Swapping side chains on a nanobody against a DUF3168 protein

The target is a DUF3168 domain-containing protein from Actinomycetes. The site is a helix face with small and hydrophobic side chains, bordered by a strand and by loops that carry aspartates. All structures and outcomes here are computed predictions, and none has been measured.

The target sequence: MSTAAVPLLTAIFARLSGSAALQARGVRVYDEVPETAVTPYVTLGDPSELPSDQHDAQGLDVDLDLHVWSRYRGYKEAAEIVALLHAELDRKPLPVDGFTNVSIAAGGARYMRDPDPELRHGVAPFRVWLTVDSTP

The starting nanobody: EVQLVESGGGLVQAGGSLRLFCAASGFTDSDYAMAWLRQAPGKRREWVALITPRGYAYYADSVKDRFTISRDNAKNTVSLQMNSLKPEDTAIYFCARVRFLELDLWGQGTQVTVSS

Computed backbone of the complex, before any changes:
């Protein structure tokens, strides 16, 4: 059974880490947050994969949250970074190695307080549909 | 005994080309995604390009269409062809091994200097 987690997260990491807009704001993208990390930054959440029915092809339906972490007083910075995540990913072409017919859509945004009162947390959920590439 | 060694750096005039190489020893590099990063003086290390085990390549916006990452599995090497070089490309370039989005092995770097 094919899984998409590594190829998909690699593609998203590459898109966001290479984004001029995120770089201009000093935003880093992490899977594992280093001890030296400076806010604001984005972390990749744990993907959830399910098979999906497709005509004559194996498909996957993936839910993935991206997390924004900010120490700006208020939610303005987190919301602006979520907007950049939407701009880079929502309904944009996203080549994923080993897959075809890749579609990605933003599922809104949530903002919440952290137990650390100076830390603001934004969540940008995404839904991804992919077809396993059977072409050699 | 596991190592990455970069080579091919040097001084080049703006508009010129340079090819960097990353030689892997102690492991089979085709089992991993491999990446190039760079660090300019006074700046944070930035991601440049990544090549998957299957050979698919991803690029940062700043280098797209000018740089090409490729791999030679027979020689256990990864290379970075850099064309249309600009002074802002001046940096130490590092090769890194990627294991599930973690950069777990780094080379010592090779200096690239682009003069006006």
């Amino acid at each position: 059974m094919s899984t998409a987690a590594v190829p998909l997260l690699t593609a998203i990491f590459a898109r966001l880490s290479g984004s001029a807009a995120l770089q201009a704001r000093g935003v880093r993208v992490y899977d594992e947050v280093p001890e030296t990390a400076v806010t604001p930054y984005v972390t990749l959440g744990d993907p959830s994969e399910l098979p999906s029915d497709q005509h004559d092809a194996q498909g996957l339906d993936v839910d993935l949250d991206l997390h924004v972490w900010s120490r700006y007083r208020g939610y303005k910075e987190a919301a602006e970074i979520v907007a950049l995540l939407h701009a880079e990913l929502d309904r944009k072409p996203l080549p994923v190695d080993g897959f075809t017919n890749v579609s990605i859509a933003a599922g809104g945004a949530r903002y919440m307080r952290d137990p650390d009162p100076e830390l603001r947390h934004g969540v940008a959920p995404f839904r991804v549909w992919l077809t396993v590439d059977s072409t050699p | 005994e596991v190592q990455l060694v970069e080579s091919g750096g040097g001084l080049v005039q703006a508009g010129g080309s340079l090819r960097l190489f990353c030689a892997a020893s102690g492991f089979t590099d085709s089992d991993y995604a491999m990446a190039w990063l760079r660090q300019a003086p006074g700046k944070r290390r930035e991601w440049v390009a990544l090549i998957t085990p299957r050979g698919y390549a991803y690029y940062a916006d700043s280098v797209k269409d000018r740089f090409t990452i490729s791999r030679d599995n027979a020689k256990n090497t990864v290379s970075l062809q850099m064309n249309s070089l600009k002074p802002e490309d001046t940096a130490i370039y590092f090769c890194a091994r990627v294991r599930f989005l973690e950069l777990d092995l780094w080379g010592q770097g090779t200096q690239v200097t682009v003069s006006s």

Numbering runs sequentially along each chain, with no antibody scheme, and residues belong to the binder unless marked as the target's.

In the starting model, framework Trp47 lies against the target's Phe13, Ala14 and Ser17, while Arg45 and Asp61 make backbone hydrogen bonds to the target's Arg28 and Gly18, respectively. In CDR2, the second binding loop, Thr52, Arg54, Tyr56 and Tyr58 gather around target Asp97. From CDR3, Leu101 reaches the helix. This design is the first baseline, the best so far, against which a mutant is judged.

When Leu50→Tyr, Thr52→Ser and Leu101→Arg are modeled together, the complex is greatly destabilized. In the baseline, Leu50 touches target Thr10, Thr52 hydrogen-bonds to target Asp97, and Leu101 nestles among the target's Leu9, Thr10, Phe13 and Asp31. The mutant has no reliable docked arrangement. A charge on that partly greasy patch is a plausible problem, but any of the swaps could contribute.

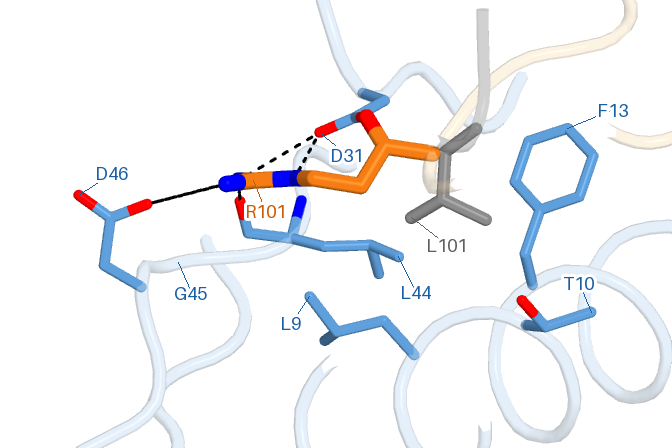
Leu101→Arg, with the old side chain in gray, the new one in orange, and target residues including Leu9, Thr10, Phe13 and Asp31 in blue. Dashes in these pictures mark polar contacts in a single prediction; the text goes by what most predictions agree on, which may be fewer bonds.

With Leu101→Phe alone, the complex is predicted to weaken. The ring keeps the contacts with the target's Leu9, Thr10 and Asp31 and reaches target Val6, but loses target Phe13. Being hydrophobic is apparently not enough here, and leucine's branched shape may fit better than a flat ring.

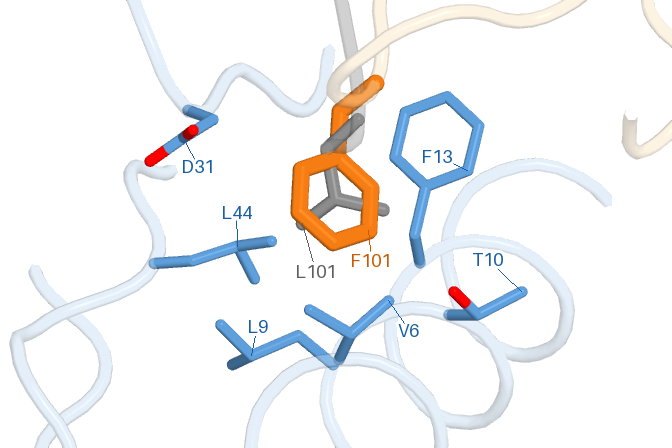
Leu101→Phe beside the target's Val6, Leu9, Thr10, Phe13 and Asp31.

For Thr52→Met with Tyr58→Asn, predicted affinity is badly compromised. Methionine touches the target's Thr10 and Asp97 but lacks the hydroxyl that bonded to the aspartate. Asn58 still meets target Ala14, yet gives up target Ala11 and the hydrogen bonds to the target backbone at Pro95 and Asp97. Arg54 also trades its salt bridge for a backbone bond. Thinning this polar network probably accounts for the drop.

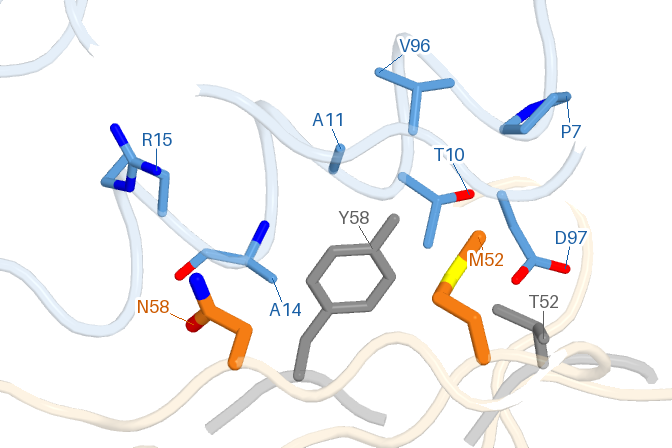
Tyr58→Asn and Thr52→Met near the target's Thr10, Ala11, Ala14 and Asp97.

Consider Tyr58→Phe with Leu101→His. Relative to the baseline, computed affinity is lowered. Phenylalanine preserves the packing against the target's Ala11 and Ala14 but has no hydroxyl to offer the loop backbone. His101 leaves the helix and touches only target Asp31, while Arg54 moves its salt bridge from target Asp97 to target Asp133. Either swap could be costly.

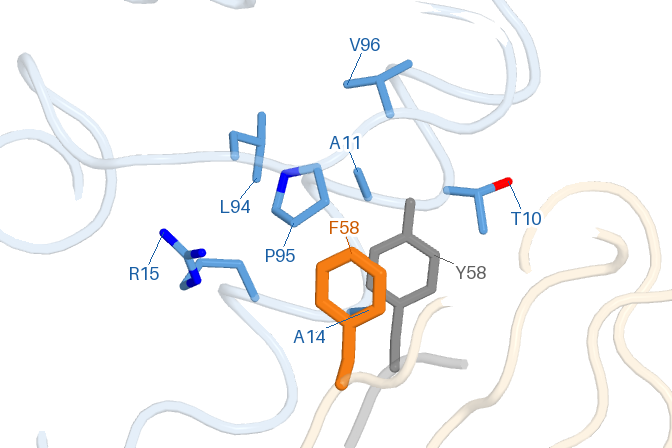
Tyr58→Phe with the target's Ala11, Ala14 and Pro95.

When Tyr58→Phe is modeled with Leu101→Lys instead, the complex is severely destabilized. Phe58 and Arg54 behave as in the previous mutant. Lysine touches the target's Phe13 and Leu44 and forms a salt bridge with target Asp31, but lacks leucine's contacts with the target's Leu9 and Thr10. Only position 101 separates these two mutants, so lysine fares worse than histidine here. Perhaps the salt bridge cannot repay the cost of stripping water from the charge.

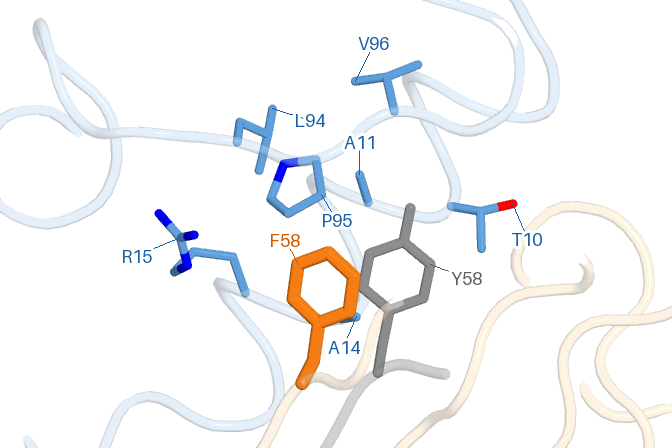
Tyr58→Phe amid the target's Thr10, Ala11, Ala14 and Pro95.

With Thr52→Arg and Phe100→Trp, the complex is expected to weaken sharply. Baseline Thr52 bonds directly to target Asp97, whereas Phe100 only grazes target Asp31. Arginine might seem a natural partner for aspartate, but it may be too long for threonine's place. The mutant cannot be placed with confidence, so that remains a guess.

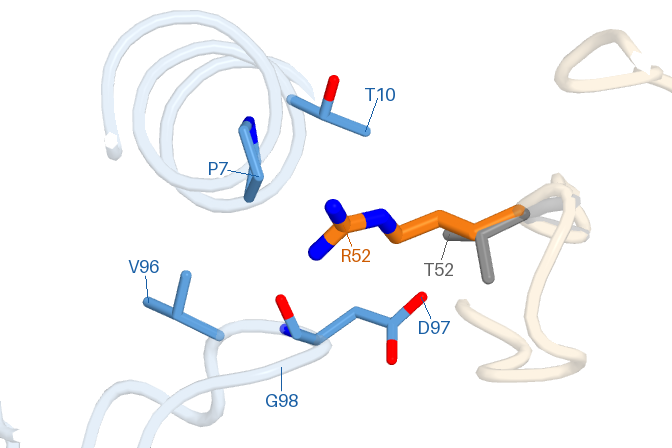
Thr52→Arg laid onto the earlier design's pose, near the target's Thr10, Val96 and Asp97.

For Val98→Leu, predicted affinity is improved. Neither residue makes steady contact with the target from this CDR3 position, so the contacts do not explain the gain. The larger side chain might help support the loop. Leu98 joins the baseline.

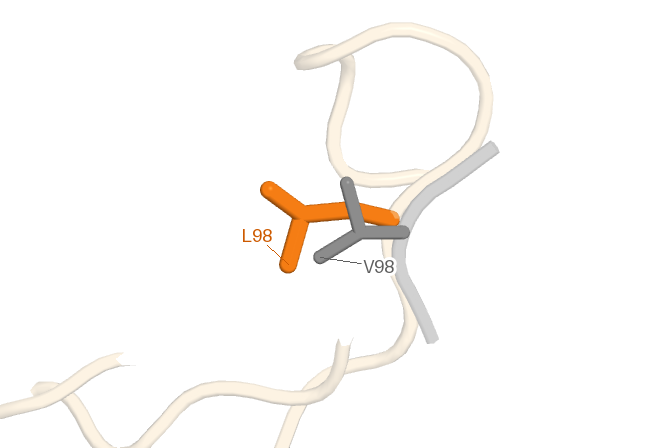
Val98→Leu, with no target residue close enough to be drawn.

Consider Leu50→Asn, Tyr56→Glu and Leu101→Ile. Modeled affinity falls far below the new baseline, and no dependable pose emerges. Tyr56 rests on the target's Pro95 and Asp97, so glutamate there could bring like charges together. The other swaps alter leucines that touch the helix, and the blame cannot be divided.

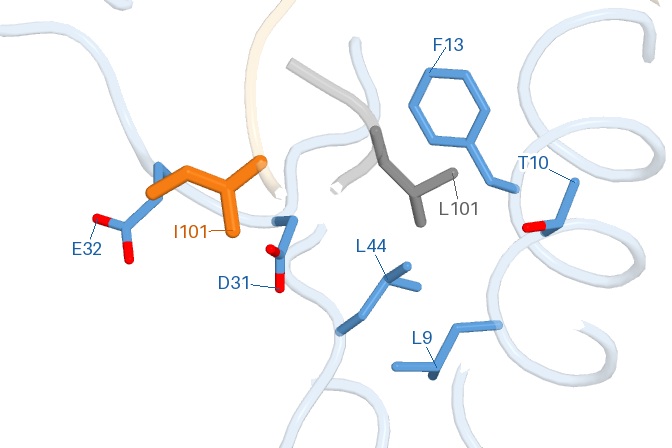
Leu101→Ile laid onto the earlier design's pose, by the target's Leu9, Thr10, Phe13 and Asp31.

When Leu50→Tyr, Arg54→Asn and Tyr58→Val are modeled, the complex is strongly destabilized, and its geometry is uncertain. Tyrosine adds bulk beside target Thr10, and asparagine cannot keep the salt bridge to target Asp97. Valine has neither the reach nor the hydroxyl with which Tyr58 spans from the helix to the backbone of target Pro95. Any of these differences may matter.

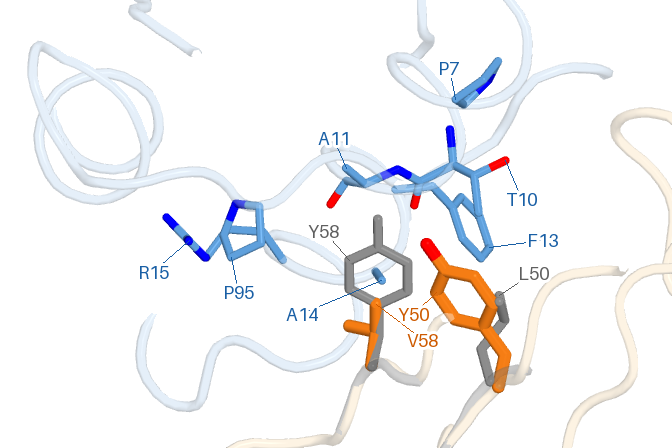
Tyr58→Val and Leu50→Tyr laid onto the earlier design's pose, with the target's Thr10, Ala11, Ala14 and Pro95.

Owing to Arg99→Gly, the predicted complex weakens greatly. Neither residue holds a lasting contact with the target, although Leu50 loses touch with target Thr10 in the mutant. Glycine frees the backbone and removes any support the arginine gives its neighbors, so a loosened CDR3 is one possible cause.

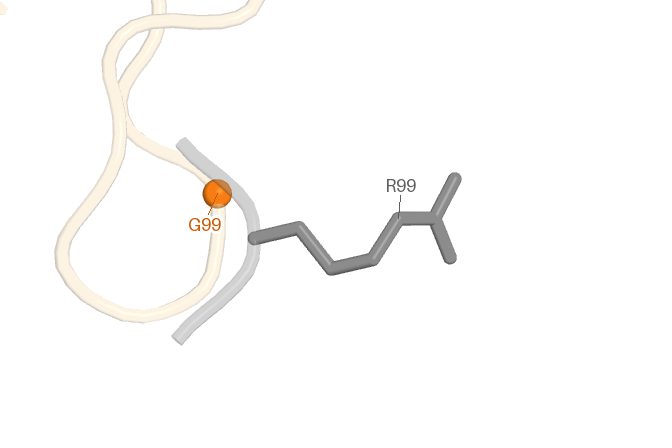
Arg99→Gly, with no target residue near enough to show.

For Leu50→His with Glu102→Tyr, computed affinity is heavily compromised. Histidine puts a polar ring where leucine meets target Thr10, and tyrosine replaces a CDR3 glutamate that merely brushes target Glu32. With no trustworthy pose for the mutant, its contacts cannot explain the loss.

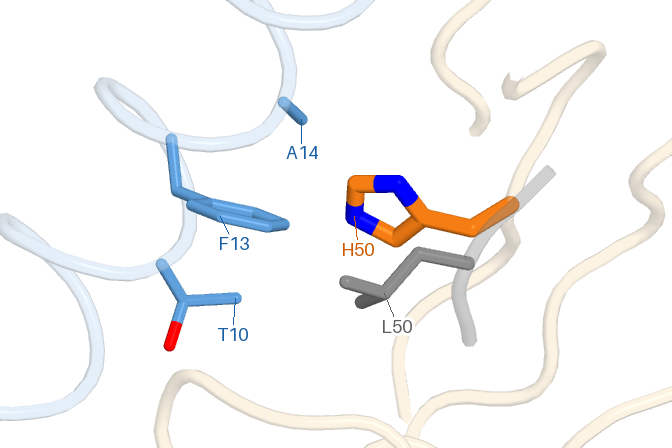
Leu50→His beside the target's Thr10, Phe13 and Ala14.

Consider Ala33→Ser, Arg54→Gly and Tyr56→Asn. Relative to the baseline, predicted affinity is raised. Position 54 exchanges its salt bridge with target Asp97 for a backbone hydrogen bond. Asn56 stays against target Pro95 and adds a hydrogen bond to that same aspartate. In CDR1, Ser33 just skims target Thr10, and Leu50 shifts from there to target Ala14. The aspartate may prefer compact, neutral donors, though no swap is tested alone. All three enter the baseline.

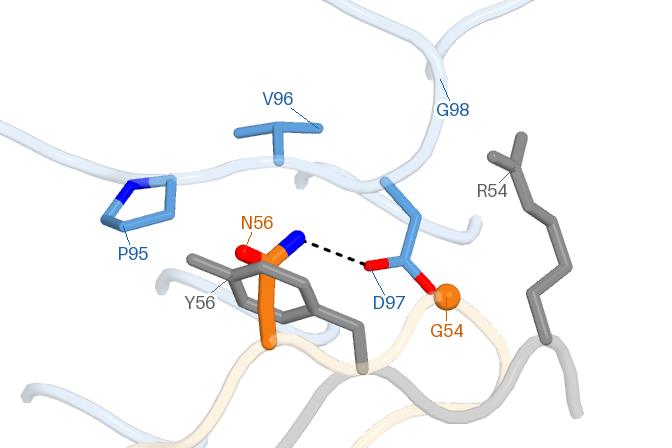
Tyr56→Asn and Arg54→Gly along the target's Pro95, Val96, Asp97 and Gly98.

When Leu50→Tyr and Asn56→Ala are modeled, the complex is greatly destabilized. Ala56 loses the hydrogen bond to target Asp97 and the packing against target Pro95. Tyr50 touches target Thr10 as well as target Ala14, but Arg45 loses its backbone bond to target Arg28. The missing amide may hurt directly, while the bulky ring may nudge the framework out of place.

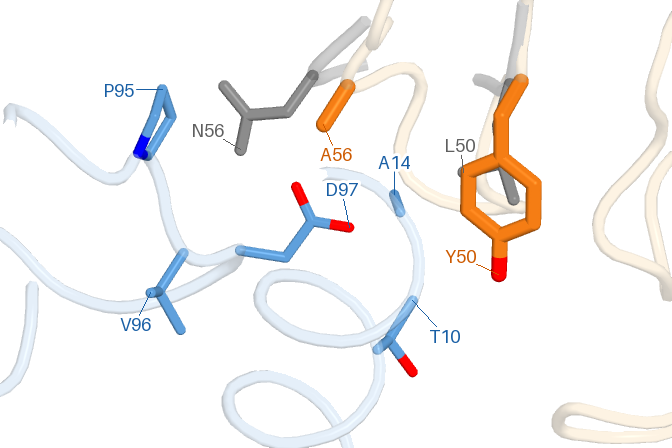
Asn56→Ala and Leu50→Tyr with the target's Thr10, Ala14, Pro95 and Asp97.

With Phe100→Tyr, the complex is predicted to stay about as strong as before. In the current baseline, Phe100 lies against the target's Val6, Leu9 and Asp31, whereas tyrosine makes no consistent contact. That suggests this packing contributes little. With no gain from the swap, Phe100 stays.

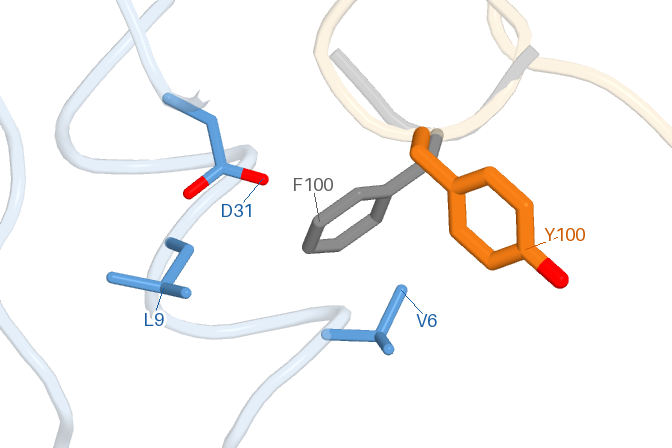
Phe100→Tyr near the target's Val6, Leu9 and Asp31.

For Gly54→Arg, Asn56→His and Leu98→Val, expected affinity is severely compromised. Arg54 keeps the backbone bond to target Asp97 and adds a salt bridge to target Asp133. His56 also bonds to target Asp97, but lets go of target Pro95. Val98 lacks the faint touch that Leu98 now has on target Phe13, and Leu50 leaves target Ala14. Undoing the earlier gain at position 98 probably contributes, and the salt bridge does not rescue the set.

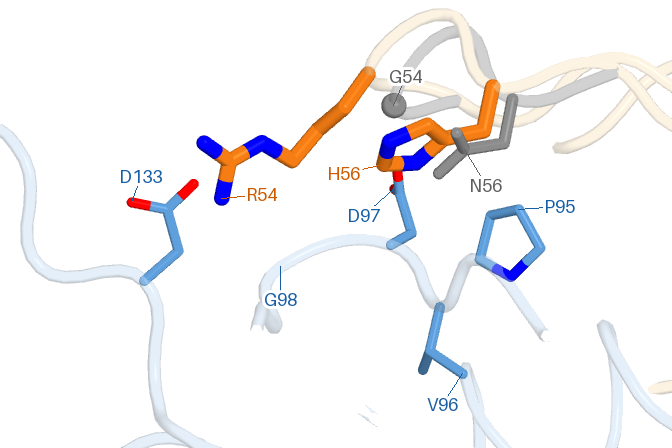
Asn56→His and Gly54→Arg near the target's Pro95, Asp97, Gly98 and Asp133.

Consider Tyr58→Phe with Leu101→Gly. Against the baseline, modeled affinity is lowered. Phe58 again packs without bonding to the backbone of target Pro95. Glycine gives up the helix contacts and scarcely reaches target Asp31, and Arg45 loses its bond to target Arg28. The missing hydroxyl and the uncovered patch are both plausible costs.

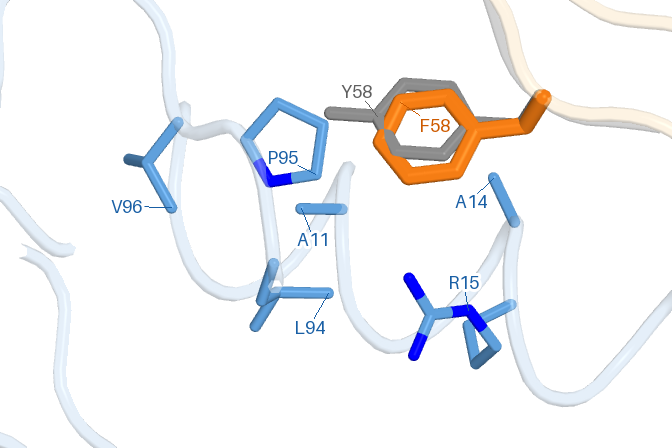
Tyr58→Phe alongside the target's Ala11, Ala14, Leu94 and Pro95.

When Glu102→Ser and Leu103→Ile are modeled, the complex is stabilized. Neither CDR3 position touches the target steadily before or after, so the contacts offer no explanation. Removing a negative charge near the target's Asp31 and Glu32 might help, as might a change in loop shape. Both swaps are kept.

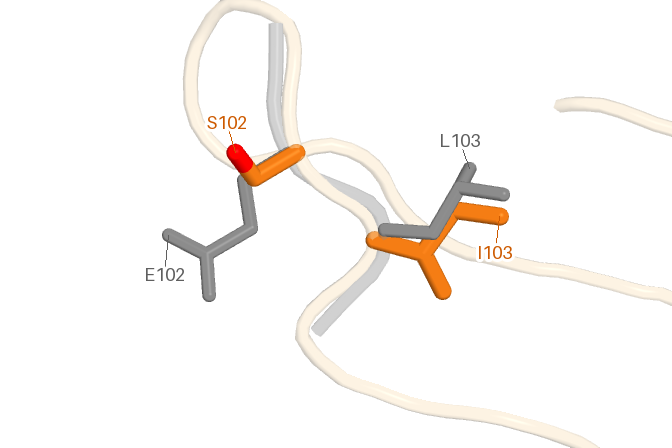
Glu102→Ser and Leu103→Ile, with no target residue within drawing range.

That mutant is the best overall. It carries Ala33→Ser, Arg54→Gly, Tyr56→Asn, Val98→Leu, Glu102→Ser and Leu103→Ile, has a confidently modeled interface, and is predicted to bind far better than the starting design.

Its sequence: EVQLVESGGGLVQAGGSLRLFCAASGFTDSDYSMAWLRQAPGKRREWVALITPGGNAYYADSVKDRFTISRDNAKNTVSLQMNSLKPEDTAIYFCARLRFLSIDLWGQGTQVTVSS

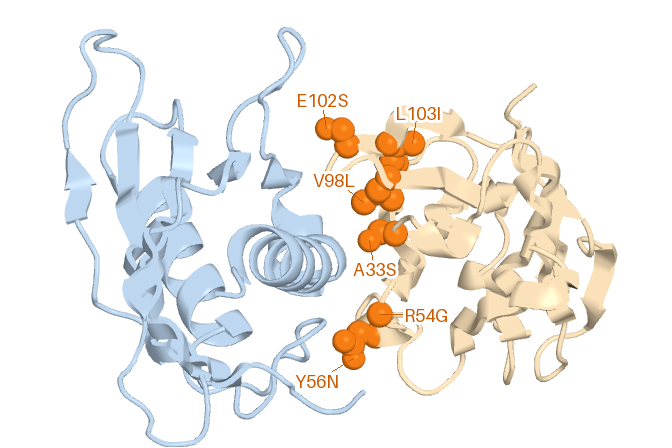
The whole final complex, with the target in pale blue, the binder in pale orange, and side chains that differ from the start as orange spheres.

Against the target's helix, the predictions favor hydrophobic side chains of a particular shape: leucine at 50 and 101, and tyrosine at 58, whose hydroxyl also reaches the loop backbone. Every mutant that changes these loses ground, although only position 101 is tested alone. Framework Arg45, Trp47 and Asp61 hold contacts in both the starting and final designs but are never varied. Around target Asp97, the favored arrangement is compact and neutral, with hydrogen bonds from Thr52, Asn56 and the backbone of Gly54.

In CDR3, the predictions also favor Leu98, Arg99 and the pairing of Ser102 with Ile103, despite their having little direct contact, while position 100 accepts phenylalanine or tyrosine. They argue against glycine at 99 and, on the evidence of combined swaps, against positive charge at 101, long side chains at 52, and polar or aromatic residues at 50. On this surface, a new salt bridge appears to be a poor trade for packing that already fits.